The chemical problem at this site is a greasy stripe set in a field of positive charge. On one helix of the target, W100, W104 and F108 offer broad aromatic surface, while K96, R99, R101, K105 and R106 crowd around them. Beside that helix, a strand edge adds I64 and F66, then H67 and the charged pair D69 and R70. A binder has to cover the aromatics and still find partners for the charges.

The target is the ribosomal subunit interface protein from Candidatus Andersenbacteria, possibly one domain of it. Everything below, structures and effects alike, is a structural model's likely but untested prediction.

Target sequence: MRFSLTLQHLTLSDFDRAQLDSKFQRLEKHVVPPFKLDVVLCHAMHHQNGPVVVCRLNLTQGGIVFHADREAATALSAVDAGIEALYQELQKIKQKQRRWRRGWKRIFRRE

The starting binder is a 72-residue minibinder: a phenylalanine-rich N-terminal loop, then two helices that both face the target.

Starting binder sequence: QNFPFYPFANMKITREQYERLKEFFKKELKELEAEVAKAKGADAANAQATKAIAENMMQQFMEFVEKKLKSQ

Predicted structure:
């Protein structure tokens, strides 16, 4: 999956970068072209929780932007949480569209 | 993306069906407004995006039905 990646206050190993590519390749199965994925990873300090990585995902699909914002102790875990959140939003919309189509069919189905 | 209207192209549409469609859309939009009102952060942006999809689809379909009522 093609994506832009912005790193703020952290670096990624080649191994971590390969893992990100694999995770986003799996997400690609659930998106419809044309799409654009923008990824921001930011290392932030918190006194209460210690250091965290914040993952922000913006998926543009069909002229609509879907957002996810999650944090975790590591970059890979933050990405996992972000992808799951984004996937849930995509599934919610698909389910609503199916419900709307069924409602329309019932209204116009006459003998 | 275009709503597939072709299953309805040759049907006669009653005033009752039109009013039921309006009521169905009104209920769905009210639910989406409630979701937007309680959502925060990225969830609020996503709820607004979902509402925008719904409004566009409903407007396109309502326009189709209104034209058909006038022409039949």
């Amino acid at each position: 999956m093609r994506f832009s990646l912005t790193l703020q206050h952290l670096t990624l190993s080649d191994f971590d970068r390969a893992q990100l590519d694999s995770k986003f390749q799996r997400l690609e199965k659930h998106v419809v072209p044309p799409f654009k994925l923008d990824v921001v990873l930011c290392h932030a300090m918190h006194h209460q929780n210690g250091p965290v990585v914040v993952c922000r995902l913006n998926l543009t699909q069909g002229g609509i932007v879907f957002h996810a914002d999650r944090e975790a102790a590591t970059a890979l875990s933050a990405v996992d949480a972000g992808i799951e959140a984004l996937y849930q939003e995509l599934q919610k919309i698909k389910q609503k569209q199916r419900r709307w189509r069924r409602g329309w069919k019932r209204i116009f189905r006459r003998e | 993306q275009n709503f597939p209207f072709y299953p309805f192209a040759n049907m006669k549409i009653t005033r009752e069906q039109y009013e039921r469609l309006k009521e169905f859309f009104k209920k769905e939009l009210k639910e989406l407004e409630a979701e937007v009102a309680k959502a925060k952060g990225a969830d609020a942006a996503n709820a607004q995006a979902t509402k925008a999809i719904a409004e566009n689809m409903m407007q396109q379909f309502m326009e189709f039905v209104e034209k058909k009522l006038k022409s039949q």

Round 1 is A52Q/I53V, two neighbors on the binder's helix 2. The pair is a better predicted binder and becomes the baseline. A52 makes no lasting contact with the target, whereas Q52 reaches the target's I64. V53 keeps the old contacts with I64 and I93 and adds Q97. The slimmer valine may simply fit better here, though the round can't separate the two edits.

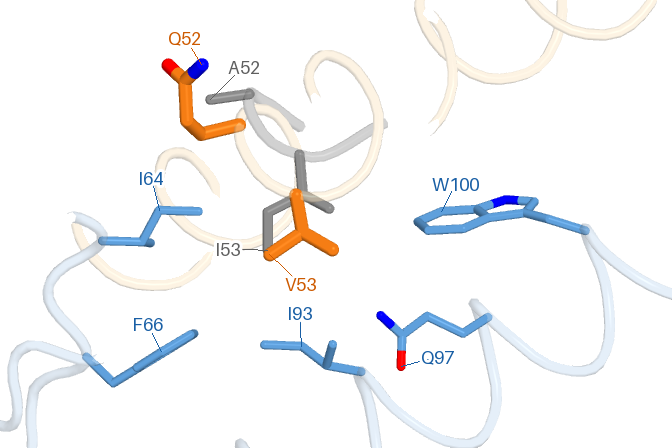
Binder edits A52Q and I53V (old side chains gray, new ones orange) beside target residues I64, F66, I93, Q97 and W100 (blue). The close-ups each come from a single predicted structure, whose polar contacts are dashed; a bond that most other predictions lack is treated as absent in the text.

Round 2 tries A49W/M57Y, both on helix 2. Together they are expected to hurt, so the baseline stays. W49 still touches the target's F66, as A49 does, and Y57 even gains W104 and an H-bond to R101. Elsewhere, though, the binder's F3 loses R101 and W104, and A45 loses H67. The added bulk perhaps costs more contact than it brings.

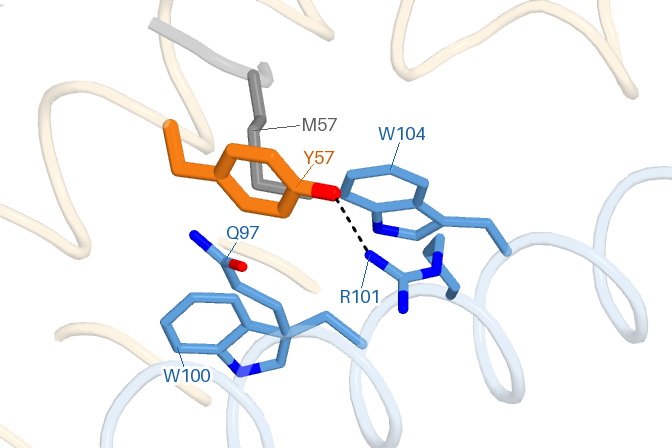
Binder edit M57Y with target residues Q97, W100, R101 and W104.

Round 3 is F61I, near the end of helix 2. It is expected to make next to no difference, and the baseline is kept. F61 lies against the target's W104 and F108; I61 holds W104 but gives up F108. Either side chain is greasy, which probably matters more here than an aromatic ring.

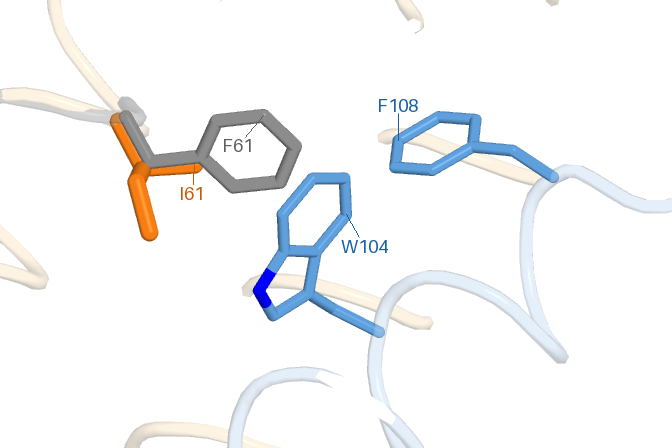
Binder edit F61I with target residues W104 and F108.

Round 4 pairs F24Y on helix 1 with T50L on helix 2. This is a better predicted binder, and it becomes the new baseline. Y24 keeps the ring against the target's W100, G103 and I107, touches W104 too, and adds an H-bond to the backbone of R99. L50 covers I93 and K96, as T50 does, with a greasier surface. A ring with a polar tip seems apt beside aromatics and arginines, but the gain belongs to the pair.

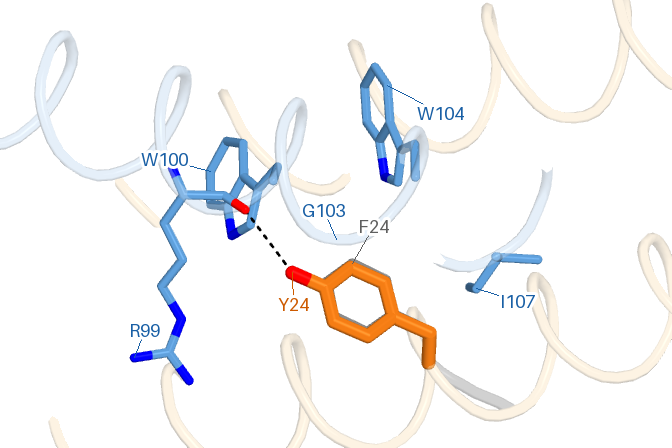
Binder edit F24Y with target residues R99, W100, G103, W104 and I107.

Round 5 is P4Y/Q17E, one edit in the N-terminal loop and one early in helix 1. The prediction hardly moves, and the baseline stands. Y4 gains contact with the target's Q97 and R101, where P4 has almost none. E17 keeps F108 but loses I107, including the H-bond to its backbone. Gain and loss may cancel.

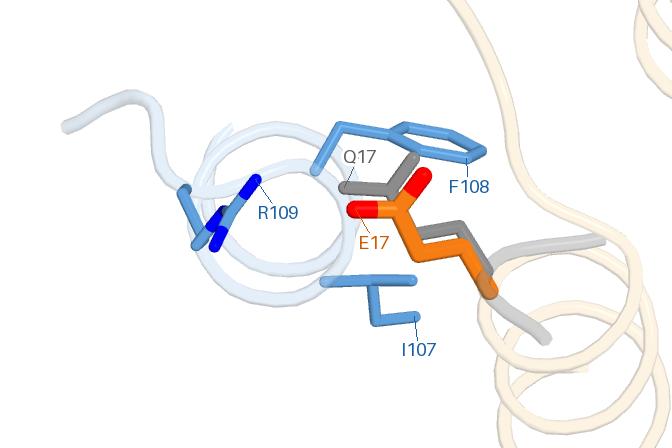
Binder edit Q17E with target residues I107, F108 and R109.

Round 6 is A54G, in the middle of helix 2 and facing the target's W100. Alone, it is a better predicted binder, and it is carried forward. G54 itself all but loses W100, yet the binder's L32 now reaches that tryptophan, V53 reaches F66 and V65 reaches F108. Removing even a methyl group may let its neighbors settle closer.

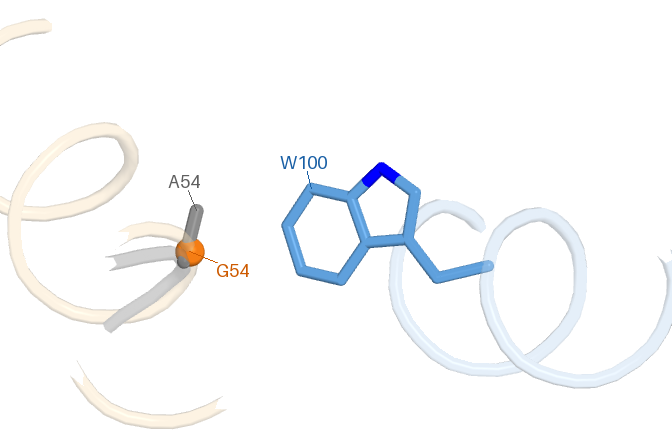
Binder edit A54G with target residue W100.

Round 7 is P7V/E28D, in the loop and on helix 1. The pair is a poorer predicted binder, and the baseline is unchanged. Neither P7 nor V7 holds on to the target, and D28 keeps everything E28 has: the salt bridge with R99, and the H-bond and contact with W100. The one listed loss is V65's touch on F108, so the contacts don't really explain the drop.

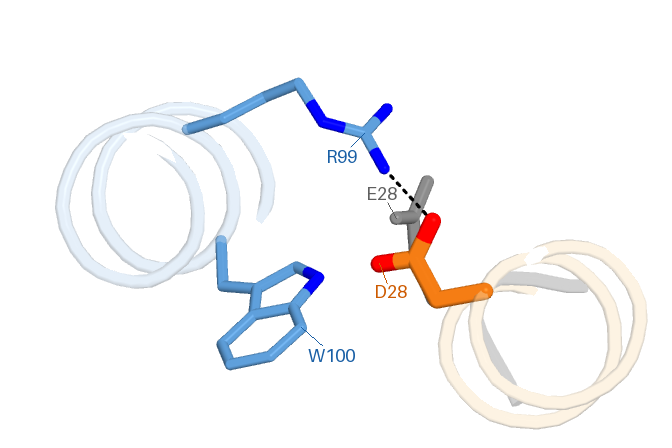
Binder edit E28D with target residues R99 and W100.

Round 8 returns to position 49 on helix 2 with A49Y alone. It is expected to hurt badly, and the baseline stays. A49 sits against the target's F66; Y49 leaves it for I64 and V65. The binder's Q52 then loses I64 and V53 loses F66, while D43 ends up near the like-charged E89. The ring is probably too large for this spot.

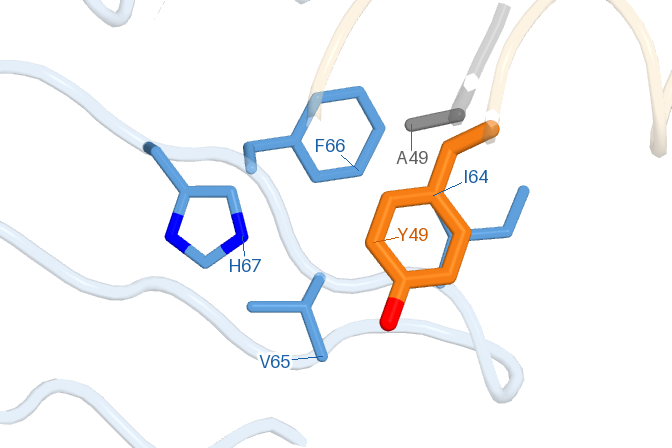
Binder edit A49Y with target residues I64, V65, F66 and H67.

Round 9 is A45Y/N46K, at the start of helix 2's contact face. The pair is expected to hurt badly, and the baseline holds. N46 makes an H-bond to the backbone of the target's H67. K46 trades that for a salt bridge with E89, but also sits near K92, a like charge. Y45 finds no lasting partner. The new salt bridge evidently doesn't make up for what is lost.

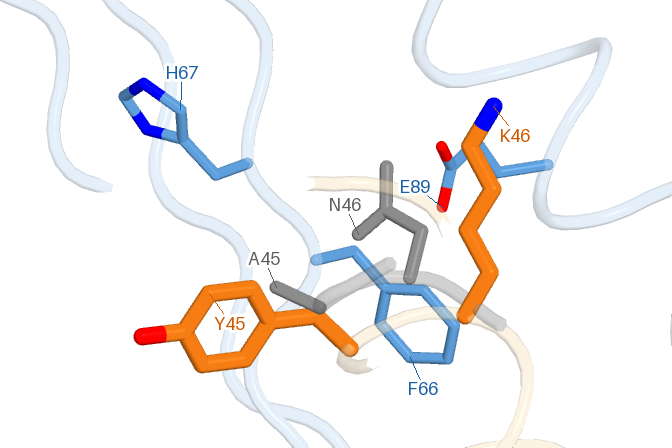
Binder edits A45Y and N46K with target residues F66, H67 and E89.

Round 10 tests A45E by itself. It is expected to change little, so the baseline remains. A45 only grazes the target's H67, while E45 rests against it more fully. No charge pairing appears, which may be why the extra contact buys nothing.

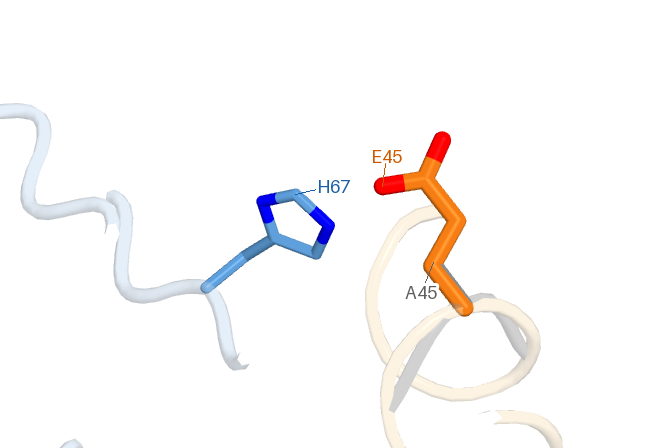
Binder edit A45E with target residue H67.

Round 11 is E28L, on helix 1. It is a poorer predicted binder, and the baseline is kept. L28 still touches the target's W100, but the H-bond to it and the salt bridge with R99 are gone. The binder's E31 and Y24 lose their hold on R99 as well. Grease alone seems a weak substitute for a negative charge beside an arginine.

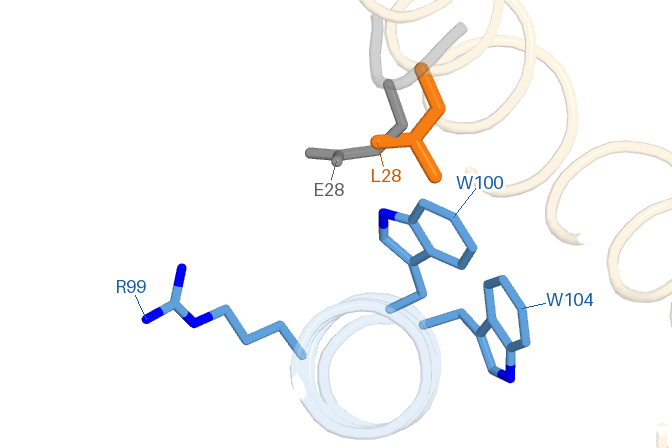
Binder edit E28L with target residues R99, W100 and W104.

Round 12 is Y24K/G54P, one edit on each helix. It is expected to hurt severely, and the baseline stays. The model can no longer place either residue with confidence, so there are no new contacts to read. Lysine gives up the ring and adds positive charge to an already positive site, and proline tends to break helices; either could be to blame.

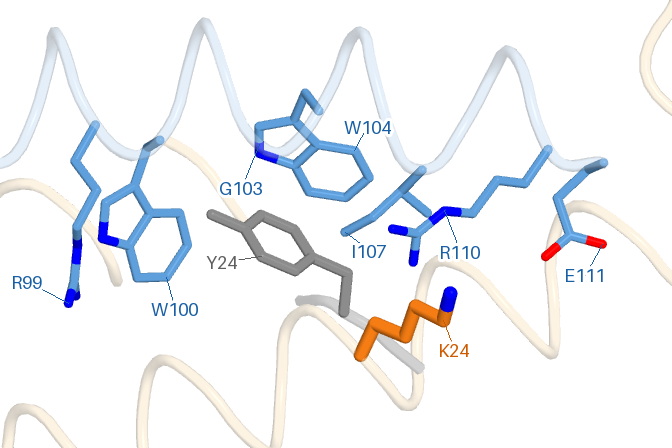
Binder edit Y24K with target residues R99, W100, G103, W104, I107, R110 and E111.

Round 13 is V53A/V65L, both on helix 2. The pair is a far poorer predicted binder, and the baseline is unchanged. V53 covers the target's I64 and F66; A53 scarcely meets I64. L65, though larger than V65, loses most of its contact with F108, and the binder's F8 lets go of W104 and K105. Alanine is probably too short to fill the space at 53, but the round doesn't isolate it.

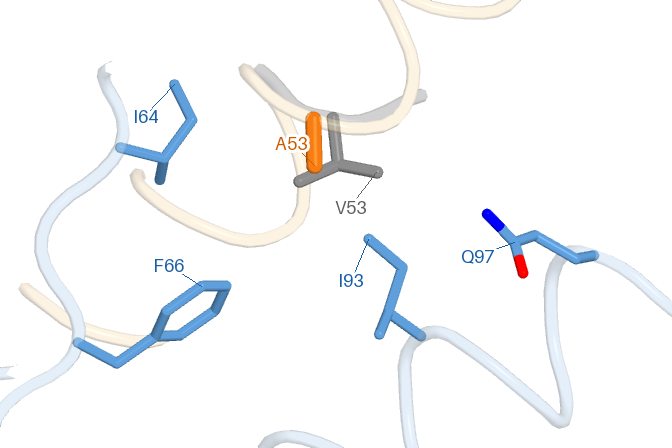
Binder edit V53A with target residues I64, F66, I93 and Q97.

Round 14 is N46D/M58A, again on helix 2. This too is expected to hurt badly, and the baseline stands. D46 loses the H-bond to the backbone of the target's H67 and is left near E89, where negative likely repels negative. A58 drops the contact M58 makes with W100. Both losses may count.

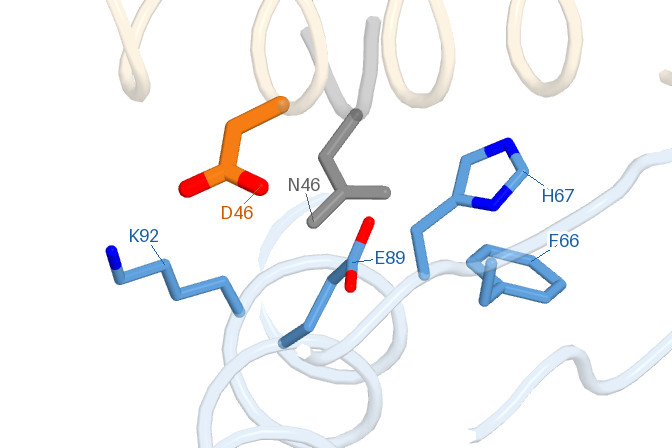
Binder edit N46D with target residues F66, H67, E89 and K92.

Round 15 is E28G/A49Q, on helix 1 and helix 2. The pair is a much poorer predicted binder, and the baseline remains. G28 has no side chain with which to hold the target's R99 or W100, so the salt bridge and H-bond vanish. Q49 shifts from F66 to I64, while the binder's Q52 loses I64. Losing the charge at 28 is a plausible cause, but Q49 may share it.

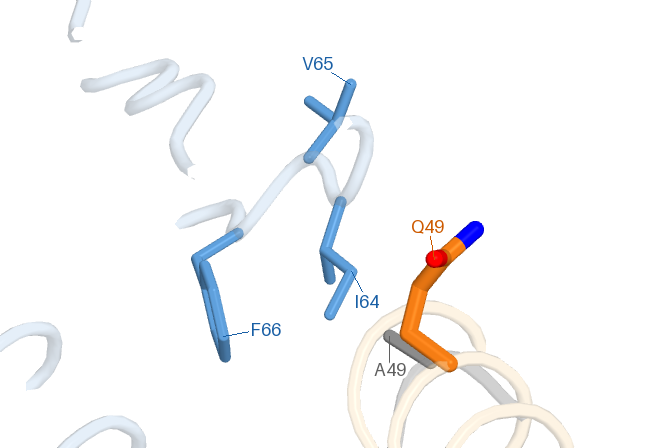
Binder edit A49Q with target residues I64, V65 and F66.

Round 16 is Q17N/V53L. Together they are expected to hurt, and the baseline is kept. N17 still touches the target's F108 but no longer H-bonds to the backbone of I107, perhaps because its side chain is shorter. L53 moves from I64 and F66 to I93.

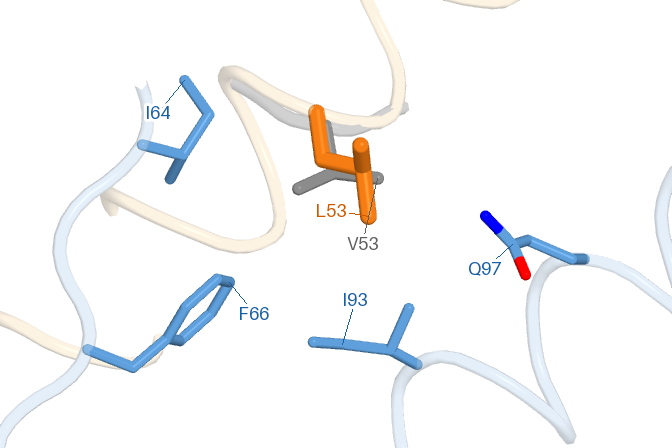
Binder edit V53L with target residues I64, F66, I93 and Q97.

Round 17 is F3N/L21S, in the loop and on helix 1. The prediction stays about level, and so does the baseline. N3 loses the target's W104, and S21 keeps only faint contact with I107 and F108, having lost W104 too. Q17 picks up I107, but that looks like small repayment; the contacts don't explain why so little changes.

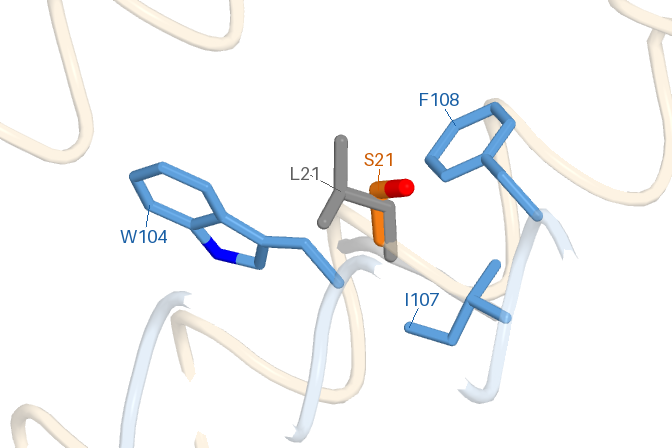
Binder edit L21S with target residues W104, I107 and F108.

Round 18 is F25N/A42E, on helix 1 and at the start of helix 2. It is a better predicted binder and becomes the baseline. N25 swaps F25's greasy contact with the target's W104 for an H-bond to it. A42 touches nothing, whereas E42 lies along H67 and A68, H-bonds to the backbone of D69 and forms a salt bridge with R70. Opposite charges meeting at R70 likely help, though the two edits aren't tested apart.

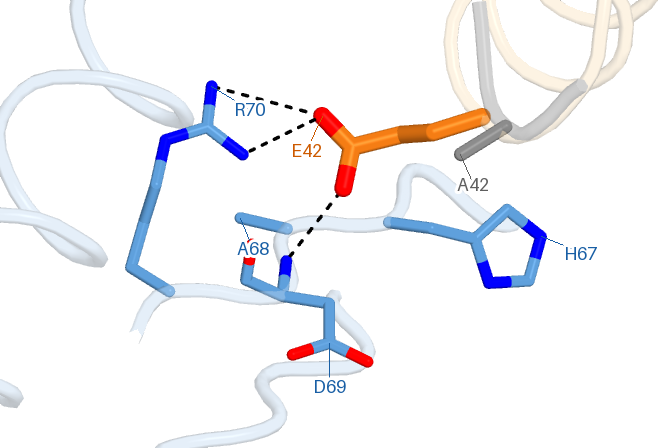
Binder edit A42E with target residues H67, A68, D69 and R70.

That baseline is the overall best: A52Q/I53V, F24Y/T50L, A54G and F25N/A42E together. It is a far better predicted binder than the start, and its interface is modelled with confidence.

Final binder sequence: QNFPFYPFANMKITREQYERLKEYNKKELKELEAEVAKAKGEDAANAQALKQVGENMMQQFMEFVEKKLKSQ

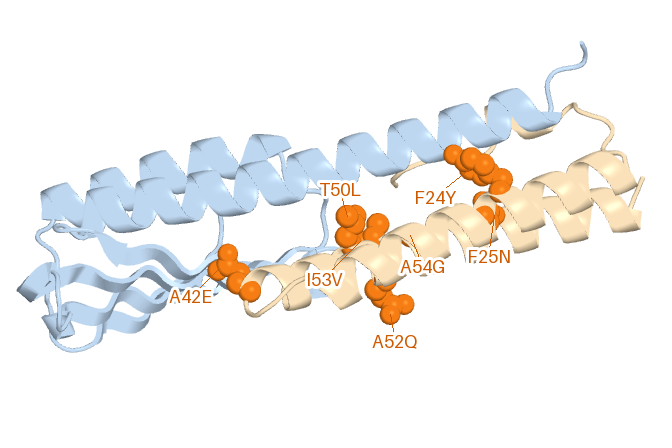
The whole final complex, target pale blue and binder pale orange, with side chains that differ from the start as orange spheres.

What this target wants, as far as the predictions favor anything, is aromatic and greasy cover over W100, W104 and F108, edged with well-placed negative charge. On the binder's helix 1, position 24 suits a tyrosine, and position 28 wants a glutamate facing R99: leucine alone is expected to hurt there, and aspartate and glycine also do poorly, each in company. On helix 2, position 49 should stay small, since tyrosine alone is expected to be very costly and tryptophan and glutamine fail in pairs. Glycine is favored at 54. Valine looks best at 53, with isoleucine, leucine and alanine all on the losing side, though never tested alone. Asparagine at 46 is worth keeping for its H-bond to the backbone of H67; both charged replacements do badly, again in pairs. A glutamate at 42, within reach of R70, is promising but not isolated. Positions 45 and 61 look forgiving, at least toward glutamate and isoleucine. What to avoid is bulk against F66, lost negative charge beside R99, and new negative charge near E89.